The starting design was an antibody Fv that sat against a helical stretch of its target, a 3-deoxy-D-manno-octulosonic acid transferase from Actinomycetes (possibly just one domain of it).

Target sequence: MTDVVDSDELLRRIQRARACAHEELLAWRARSADLARSDTERADDARDARTRGLAYEAVLKVLDEIVTPGRSAGAR

Starting design: VH: QVQLQESGPGLVAPSQSLSITCTVSGFSLSKYALNWVRQPPGKGLEWLGMISKWGVTLYNSALKSRLSISKDNSKSQVFLKMNSLHTDDTARYYCARLFPSADGYWGQGTTVTVSS VL: DIVLTQSPASLSASVGETVTITCRASGNVGKELAWYQQKQGKSPQLLVYYATSLQDGVPSRFSGSGSGTQYSLKINSLQPDDFGSYYCQHYQSGVTFGGGTKLEIK

Predicted structure:
């Protein structure tokens, strides 16, 4: 690995960060949905999963603006 | 160098459970999601699920009730468990780092045959 | 849930020919589509990501194109090493693969 990152590699790293945020969003949403269907007393876990999903959604929107400007403008 | 290697039972009886271990090297499981994909003989690829770098899982909805994915970061291992096996579960099972969060590295796969 | 439909399911071609394989999505995938190559008896390998970007080490005779719901992989001047199966892949509610296209030597 070099100390200098060229523009193509920088783009790849940003795209990967966006993709990781998207994976986490989907995984935390799935966990939140599973906890909502469960008859367990895990209100703190359900709230935590929903909060983490919201956080990754916000991160994804910011990274979408970097990678594909205008994608996060509510057009979806 | 990135390597992924699956290890499984080879032959399993119907109604039993399948356990496969993916051992990785050249990267940390704390930095990459790991996916499980299977391929029945002569057929296409079917995604089973993934475990995120933070340890949260997402499953193929059609198989979710039978699947469990877990990992141990300190051992560089990811585990797949599938319950209530059918002969249709005969396939080559892969662990992989998939697009878009990764650059598409796959293990060699391990063949699992479900037969009496 | 997005379904990816590849066509053709199989294709015979000669060395030196140009072929095009298609992947149709049941909904807009916004160029978040990858192509994998799987040679006989081997694991899949990533060829194209984000519809048009070539993975490092992939020859320039491979090219991806498309947008919305229609995507293509074009292989110019086929080489013997290009024969095998090709899969498109999308990620939205999880990972989805197309049904595959088997490319055989004529």
């Amino acid at each position: 690995m070099t100390d200098v990152v060229d523009s193509d590699e920088l783009l790849r790293r940003i795209q990967r960060a966006r993709a990781c945020a998207h994976e986490e969003l989907l995984a935390w949403r799935a966990r939140s949905a599973d906890l909502a269907r469960s008859d367990t007393e895990r209100a703190d876990d359900a709230r935590d999963a929903r909060t983490r999903g919201l956080a990754y959604e916000a991160v994804l929107k910011v990274l979408d603006e970097i990678v594909t400007p205008g994608r996060s403008a509510g057009a979806r | 160098q990135v390597q992924l290697q699956e290890s499984g039972p080879g032959l399993v009886a119907p109604s039993q459970s399948l356990s496969i271990t993916c051992t990785v090297s050249g990267f940390s499981l704390s930095k990459y999601a790991l996916n499980w994909v299977r391929q029945p003989p002569g057929k296409g690829l079917e995604w089973l699920g993934m475990i995120s770098k933070w340890g949260v899982t997402l499953y193929n909805s059609a198989l979710k009730s039978r699947l469990s994915i877990s990992k141990d970061n300190s051992k560089s291992q990811v585990f797949l468990k599938m319950n209530s096996l059918h002969t249709d579960d005969t396939a080559r099972y892969y662990c992989a780092r998939l697009f878009p969060s990764a650059d598409g590295y796959w293990g060699q796969g391990t063949t699992v045959t479900v037969s009496s | 849930d997005i379904v990816l439909t590849q066509s053709p399911a199989s294709l015979s071609a000669s060395v030196g020919e140009t072929v095009t394989i298609t992947c149709r999505a049941s909904g807009n995938v916004g160029k978040e589509l990858a192509w994998y190559q799987q040679k006989q008896g081997k694991s899949p390998q990533l060829l194209v990501y984000y519809a048009t970007s070539l993975q490092d080490g992939v020859p320039s005779r491979f090219s991806g194109s498309g947008s919305g719901t229609q995507y293509s992989l074009k292989i110019n001047s086929l080489q013997p090493d290009d024969f095998g199966s090709y899969y498109c892949q999308h990620y939205q509610s999880g990972v989805t693969f197309g049904g595959g296209t088997k490319l055989e030597i004529k």

Residues marked HC or LC belong to the antibody's heavy or light chain, numbered sequentially along each, and all others belong to the target. Every structure and outcome here came from computational prediction rather than experiment.

HC CDR2 hydrogen-bonded to Glu24 and Tyr56 and covered Leu26, Ala27, Trp28 and Arg31. HC CDR3 lay over Ala19, Cys20 and Glu23, HC Tyr32 met Arg16, and the LC loops reached Gln15, Arg18 and His22. Salt bridges joined LC Glu32 to Arg18 and HC Lys64 to Asp34. Each round altered the baseline, the best design so far, and only improvements were kept.

The first round changed LC tyrosine 91 to asparagine in CDR3, where the ring had rested against His22, Glu23 and Leu26. The modelled interface improved, and this became the baseline. LC Asn91 touched His22 and made a backbone hydrogen bond to it. HC Ala33, Lys53 and Pro100 gained contacts while HC Ser101 and LC Tyr50 lost some, suggesting that removing the ring let the antibody settle differently.

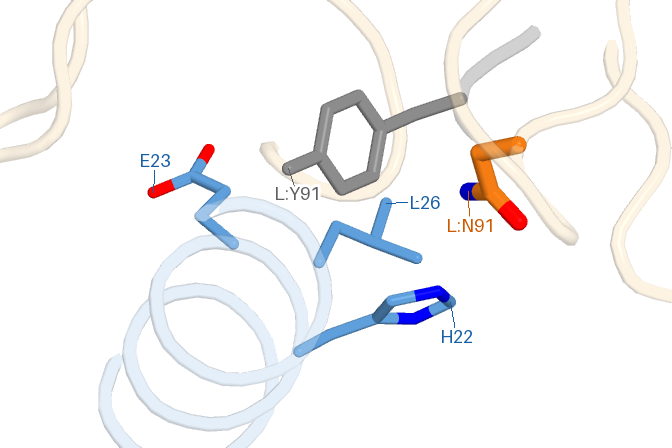
LC tyrosine 91 (gray) to asparagine (orange), with target His22, Glu23 and Leu26 in blue. Only one of the repeated predictions is pictured each time, with dashes for its possible hydrogen bonds; a bond that most other predictions lack is treated as absent in the text.

Next came HC serine 52 to arginine, replacing a CDR2 side chain that hydrogen-bonded to Glu24. The variant was expected to be a far weaker binder. It could not be placed reliably on the target, perhaps because arginine was too long for the space, however attractive its charge.

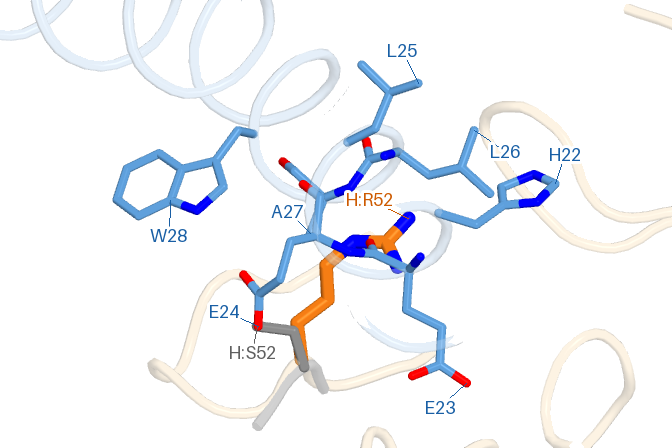
HC serine 52 to arginine, laid onto the earlier pose beside target His22 through Trp28.

HC proline 100 to aspartate altered a CDR3 residue lying against Ala19, His22 and Glu23. The ranking hardly moved. Aspartate formed a salt bridge with Arg18 and a hydrogen bond to His22, but it sat near the like-charged Glu23, and LC Tyr50 lost hold of Arg18. Gains and losses probably cancelled.

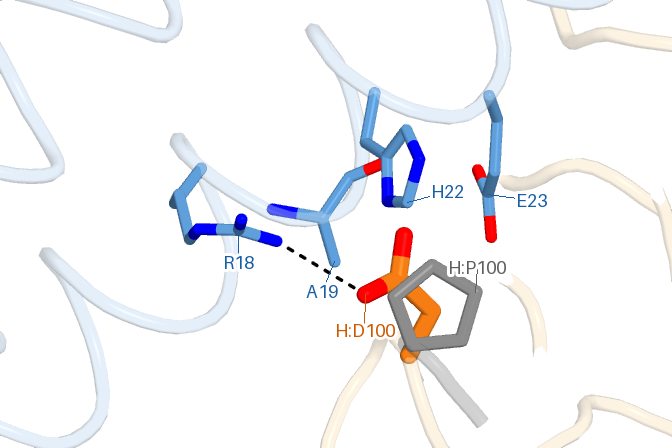
HC proline 100 to aspartate, with target Arg18, Ala19, His22 and Glu23.

In CDR2, HC tryptophan 54 to lysine removed a ring that leaned on Glu24 and hydrogen-bonded to Tyr56. The modelled interaction was about as strong as before. Lysine kept the contact and the backbone hydrogen bond with Glu24 but formed no salt bridge. The link to Tyr56 vanished, apparently at little cost.

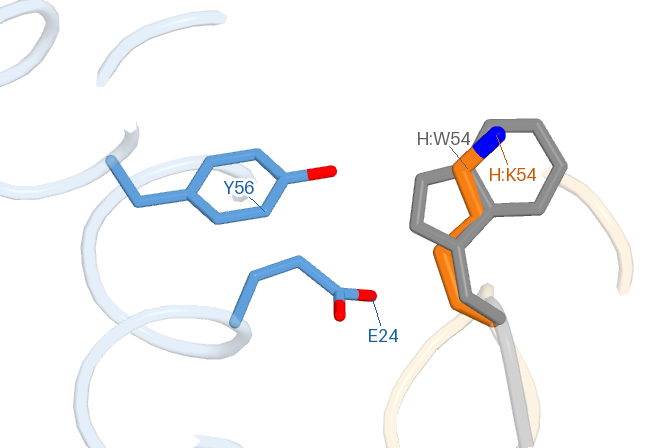
HC tryptophan 54 to lysine, with target Glu24 and Tyr56.

HC alanine 33 to glycine took away a CDR1 methyl group that touched Glu23. This design ranked worse. Glycine made a backbone hydrogen bond to Glu23, but LC Asn91 no longer nestled against His22. The lost methyl contact and a looser loop may have outweighed the new bond.

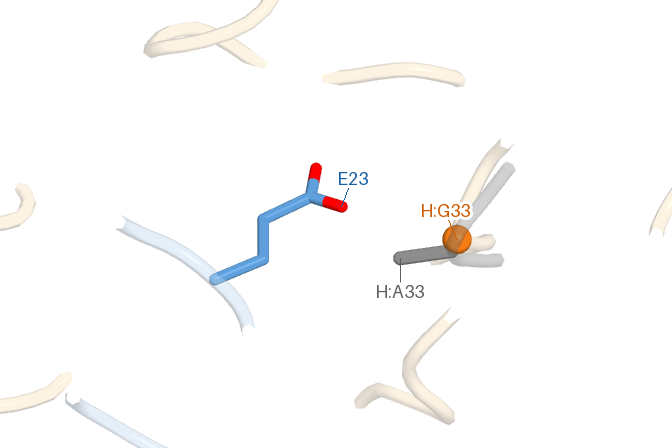
HC alanine 33 to glycine, with target Glu23.

Another round changed HC tryptophan 54 to serine, again removing the ring beside Glu24 and Tyr56. The result was expected to be a stronger binder and became the baseline. Serine kept the backbone hydrogen bond to Glu24 and added one from its side chain. A short hydroxyl donor seemed to suit this carboxylate better than tryptophan or lysine had.

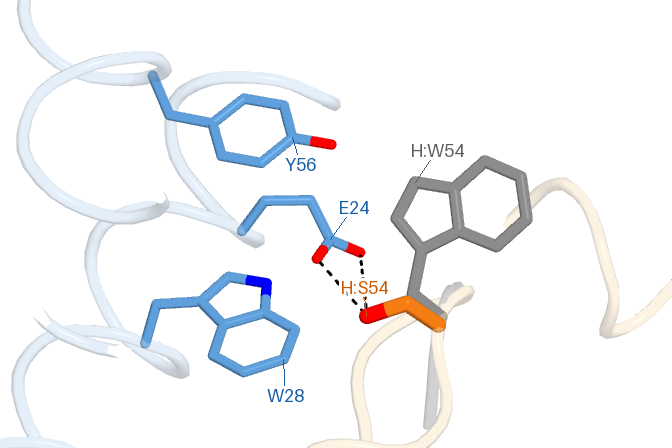
HC tryptophan 54 to serine, with target Glu24, Trp28 and Tyr56.

HC leucine 98 to glutamate replaced a CDR3 residue that only grazed Glu23. The modelled interface deteriorated sharply. Glutamate found a salt bridge with Arg16 but pressed against Glu23, while HC Pro100 lost His22 and LC Tyr50 lost its hydrogen bond to Arg18. Crowding two acids together likely cost much more than the bridge repaid.

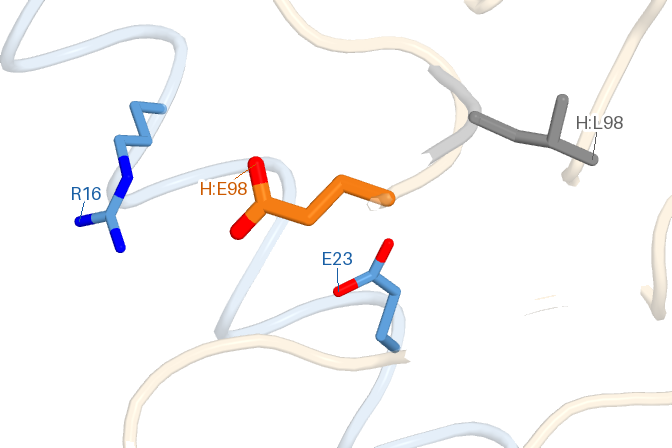
HC leucine 98 to glutamate, with the old binder laid onto the new pose near target Arg16 and Glu23.

Further along that loop, HC serine 101 to leucine enlarged a residue in faint contact with Ala19 and Glu23. The design ranked about level with the baseline. Leucine settled against Ala19, and HC Lys53 traded Cys20 for Glu24. The added nonpolar contact may have been too small to matter.

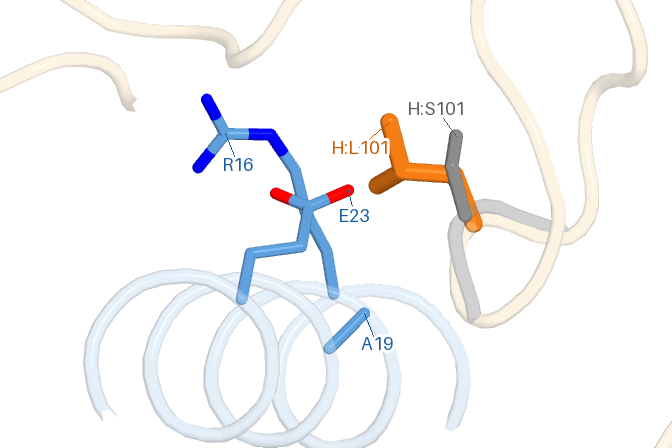
HC serine 101 to leucine, with target Arg16, Ala19 and Glu23.

LC glutamine 92 to tyrosine changed a CDR3 residue that brushed Leu26. Predicted binding stayed much the same. The ring only skimmed His22 and Leu26, so it probably buried little surface.

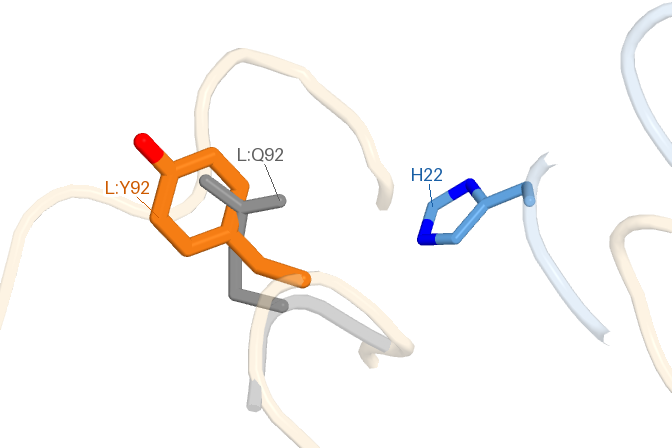
LC glutamine 92 to tyrosine, with target His22.

Nearby, LC glycine 94 to threonine added a side chain where contact with Leu26 had been marginal. The modelled interface was essentially unchanged in quality. Threonine found no lasting partner, consistent with a position at the rim.

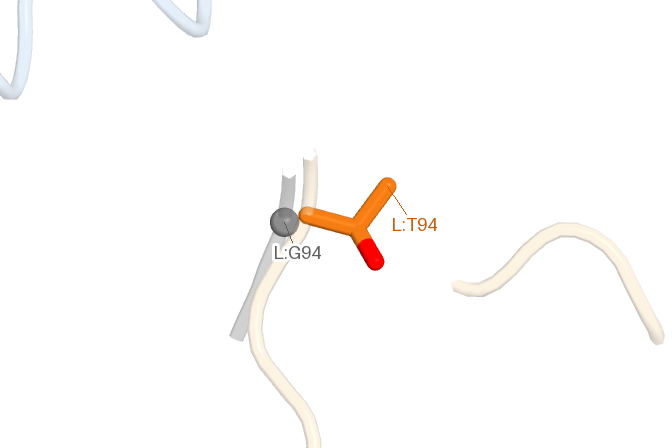
LC glycine 94 to threonine, with no target residue close enough to draw.

LC tyrosine 50 to glutamine removed a CDR2 ring that lay against Arg18 and hydrogen-bonded to it. The variant was expected to bind about equally well. Glutamine scarcely reached Arg18, suggesting that the tyrosine had contributed less than its contacts implied.

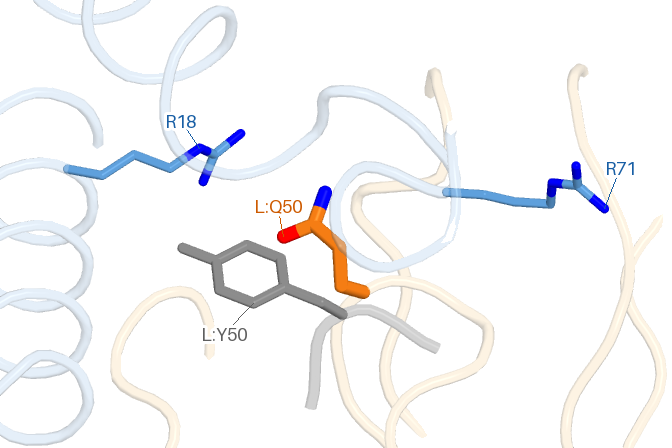
LC tyrosine 50 to glutamine, with target Arg18 and Arg71.

HC serine 52 to asparagine exchanged the hydroxyl bonded to Glu24 for an amide. The modelled interaction got weaker. Asparagine still hydrogen-bonded to Glu24 and also touched Ala27, but HC Lys53 and HC Ser54 lost their hydrogen bonds to Glu24. Even modest extra bulk seemed to push the loop off its anchor.

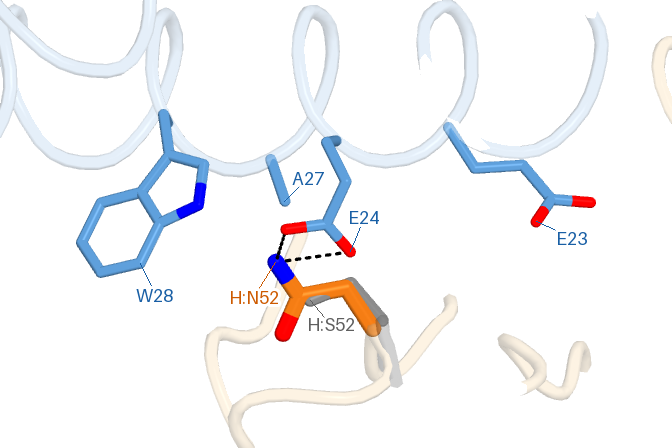
HC serine 52 to asparagine, with target Glu23, Glu24, Ala27 and Trp28.

HC serine 52 to histidine put a ring in place of that same partner of Glu24. It ranked far worse. Histidine kept a hydrogen bond to Glu24 and touched Ala27, but the antibody shifted. Despite new links, including a salt bridge from HC Lys53 to Glu24, HC Ala33 and HC Met50 left Glu23, and HC Tyr32 left Arg16. As with arginine and asparagine, size was the likely problem.

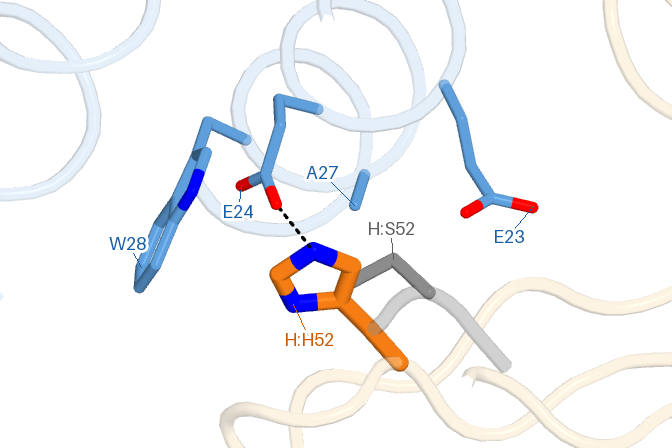
HC serine 52 to histidine, with target Glu23, Glu24, Ala27 and Trp28.

HC leucine 58 to phenylalanine changed the CDR2 residue covering Leu26 and Ala30. The modelled interaction held steady. Phenylalanine covered the same residues, so this nonpolar patch appeared to accept either shape.

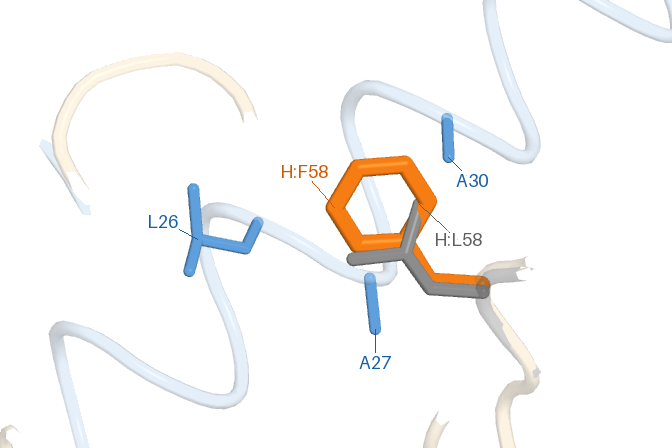
HC leucine 58 to phenylalanine, with target Leu26, Ala27 and Ala30.

In CDR1, HC tyrosine 32 to serine removed a ring resting on Arg16. The ranking stayed about where it was. Serine made no persistent contact, while HC Lys53 touched Glu24 and LC Gly30 gained a backbone hydrogen bond to Arg71. Either these compensated or the ring had mattered little.

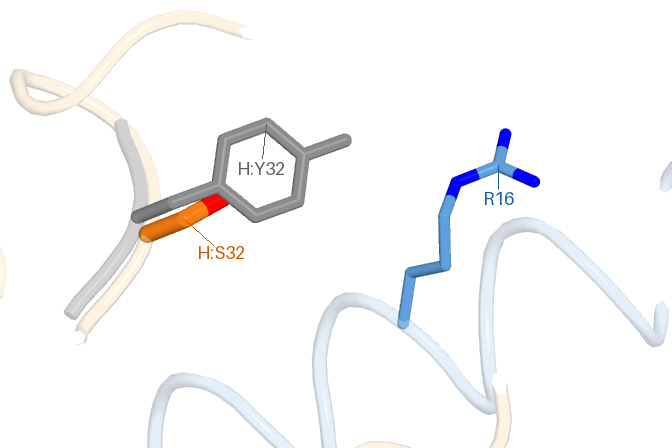
HC tyrosine 32 to serine, with target Arg16.

LC tyrosine 50 to aspartate put an acid where the ring had met Arg18. The modelled interface neither improved nor deteriorated appreciably. Aspartate formed a salt bridge with Arg71 instead. Since glutamine had done as well without one, the position probably carried little weight.

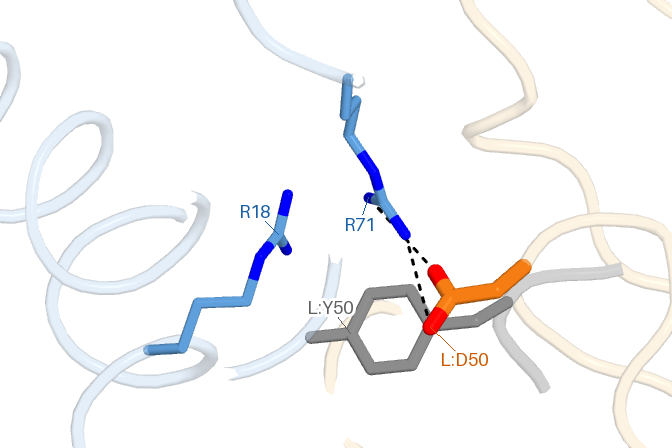
LC tyrosine 50 to aspartate, with target Arg18 and Arg71.

LC lysine 31 to aspartate reversed a CDR1 charge that had no consistent contact with the target. Expected binding was much the same. Aspartate also found no partner, which likely explained the indifference.

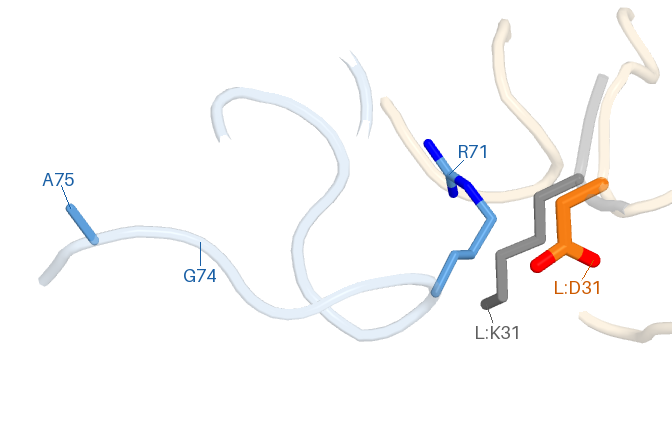
LC lysine 31 to aspartate, with target Arg71, Gly74 and Ala75.

The best design carried two replacements, LC tyrosine 91 to asparagine and HC tryptophan 54 to serine. It ranked far better than the start, and its interface was predicted with confidence.

Final design: VH: QVQLQESGPGLVAPSQSLSITCTVSGFSLSKYALNWVRQPPGKGLEWLGMISKSGVTLYNSALKSRLSISKDNSKSQVFLKMNSLHTDDTARYYCARLFPSADGYWGQGTTVTVSS VL: DIVLTQSPASLSASVGETVTITCRASGNVGKELAWYQQKQGKSPQLLVYYATSLQDGVPSRFSGSGSGTQYSLKINSLQPDDFGSYYCQHNQSGVTFGGGTKLEIK

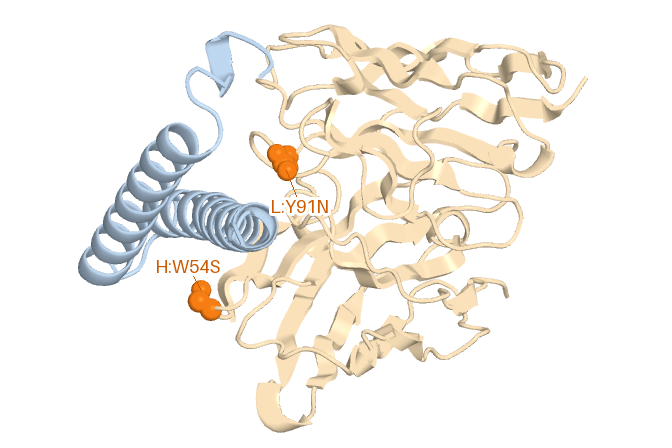
The whole final complex, with the target pale blue, the binder pale orange and the changed side chains as orange spheres.

The predictions favored a close fit around His22, Glu23 and Glu24. At Glu24 they preferred small hydrogen-bond donors, serine at both HC 52 and HC 54, supported by the backbone of HC Lys53 and HC Ser54. Beside Glu23 they favored alanine over glycine at HC 33 and leucine over glutamate at HC 98. At His22, compact asparagine served better than tyrosine at LC 91. HC 58 took either leucine or phenylalanine over Leu26 and Ala30. HC Met50, HC Val56 and the salt bridges from LC Glu32 and HC Lys64 remained in the interface but were never varied.

The replacements tried at HC 32, 100 and 101 and at LC 31, 50, 92 and 94 made little predicted difference, and no new salt bridge brought a net gain. The predictions argued most strongly against enlarging HC Ser52 and against placing an acid at HC 98, next to the target's Glu23.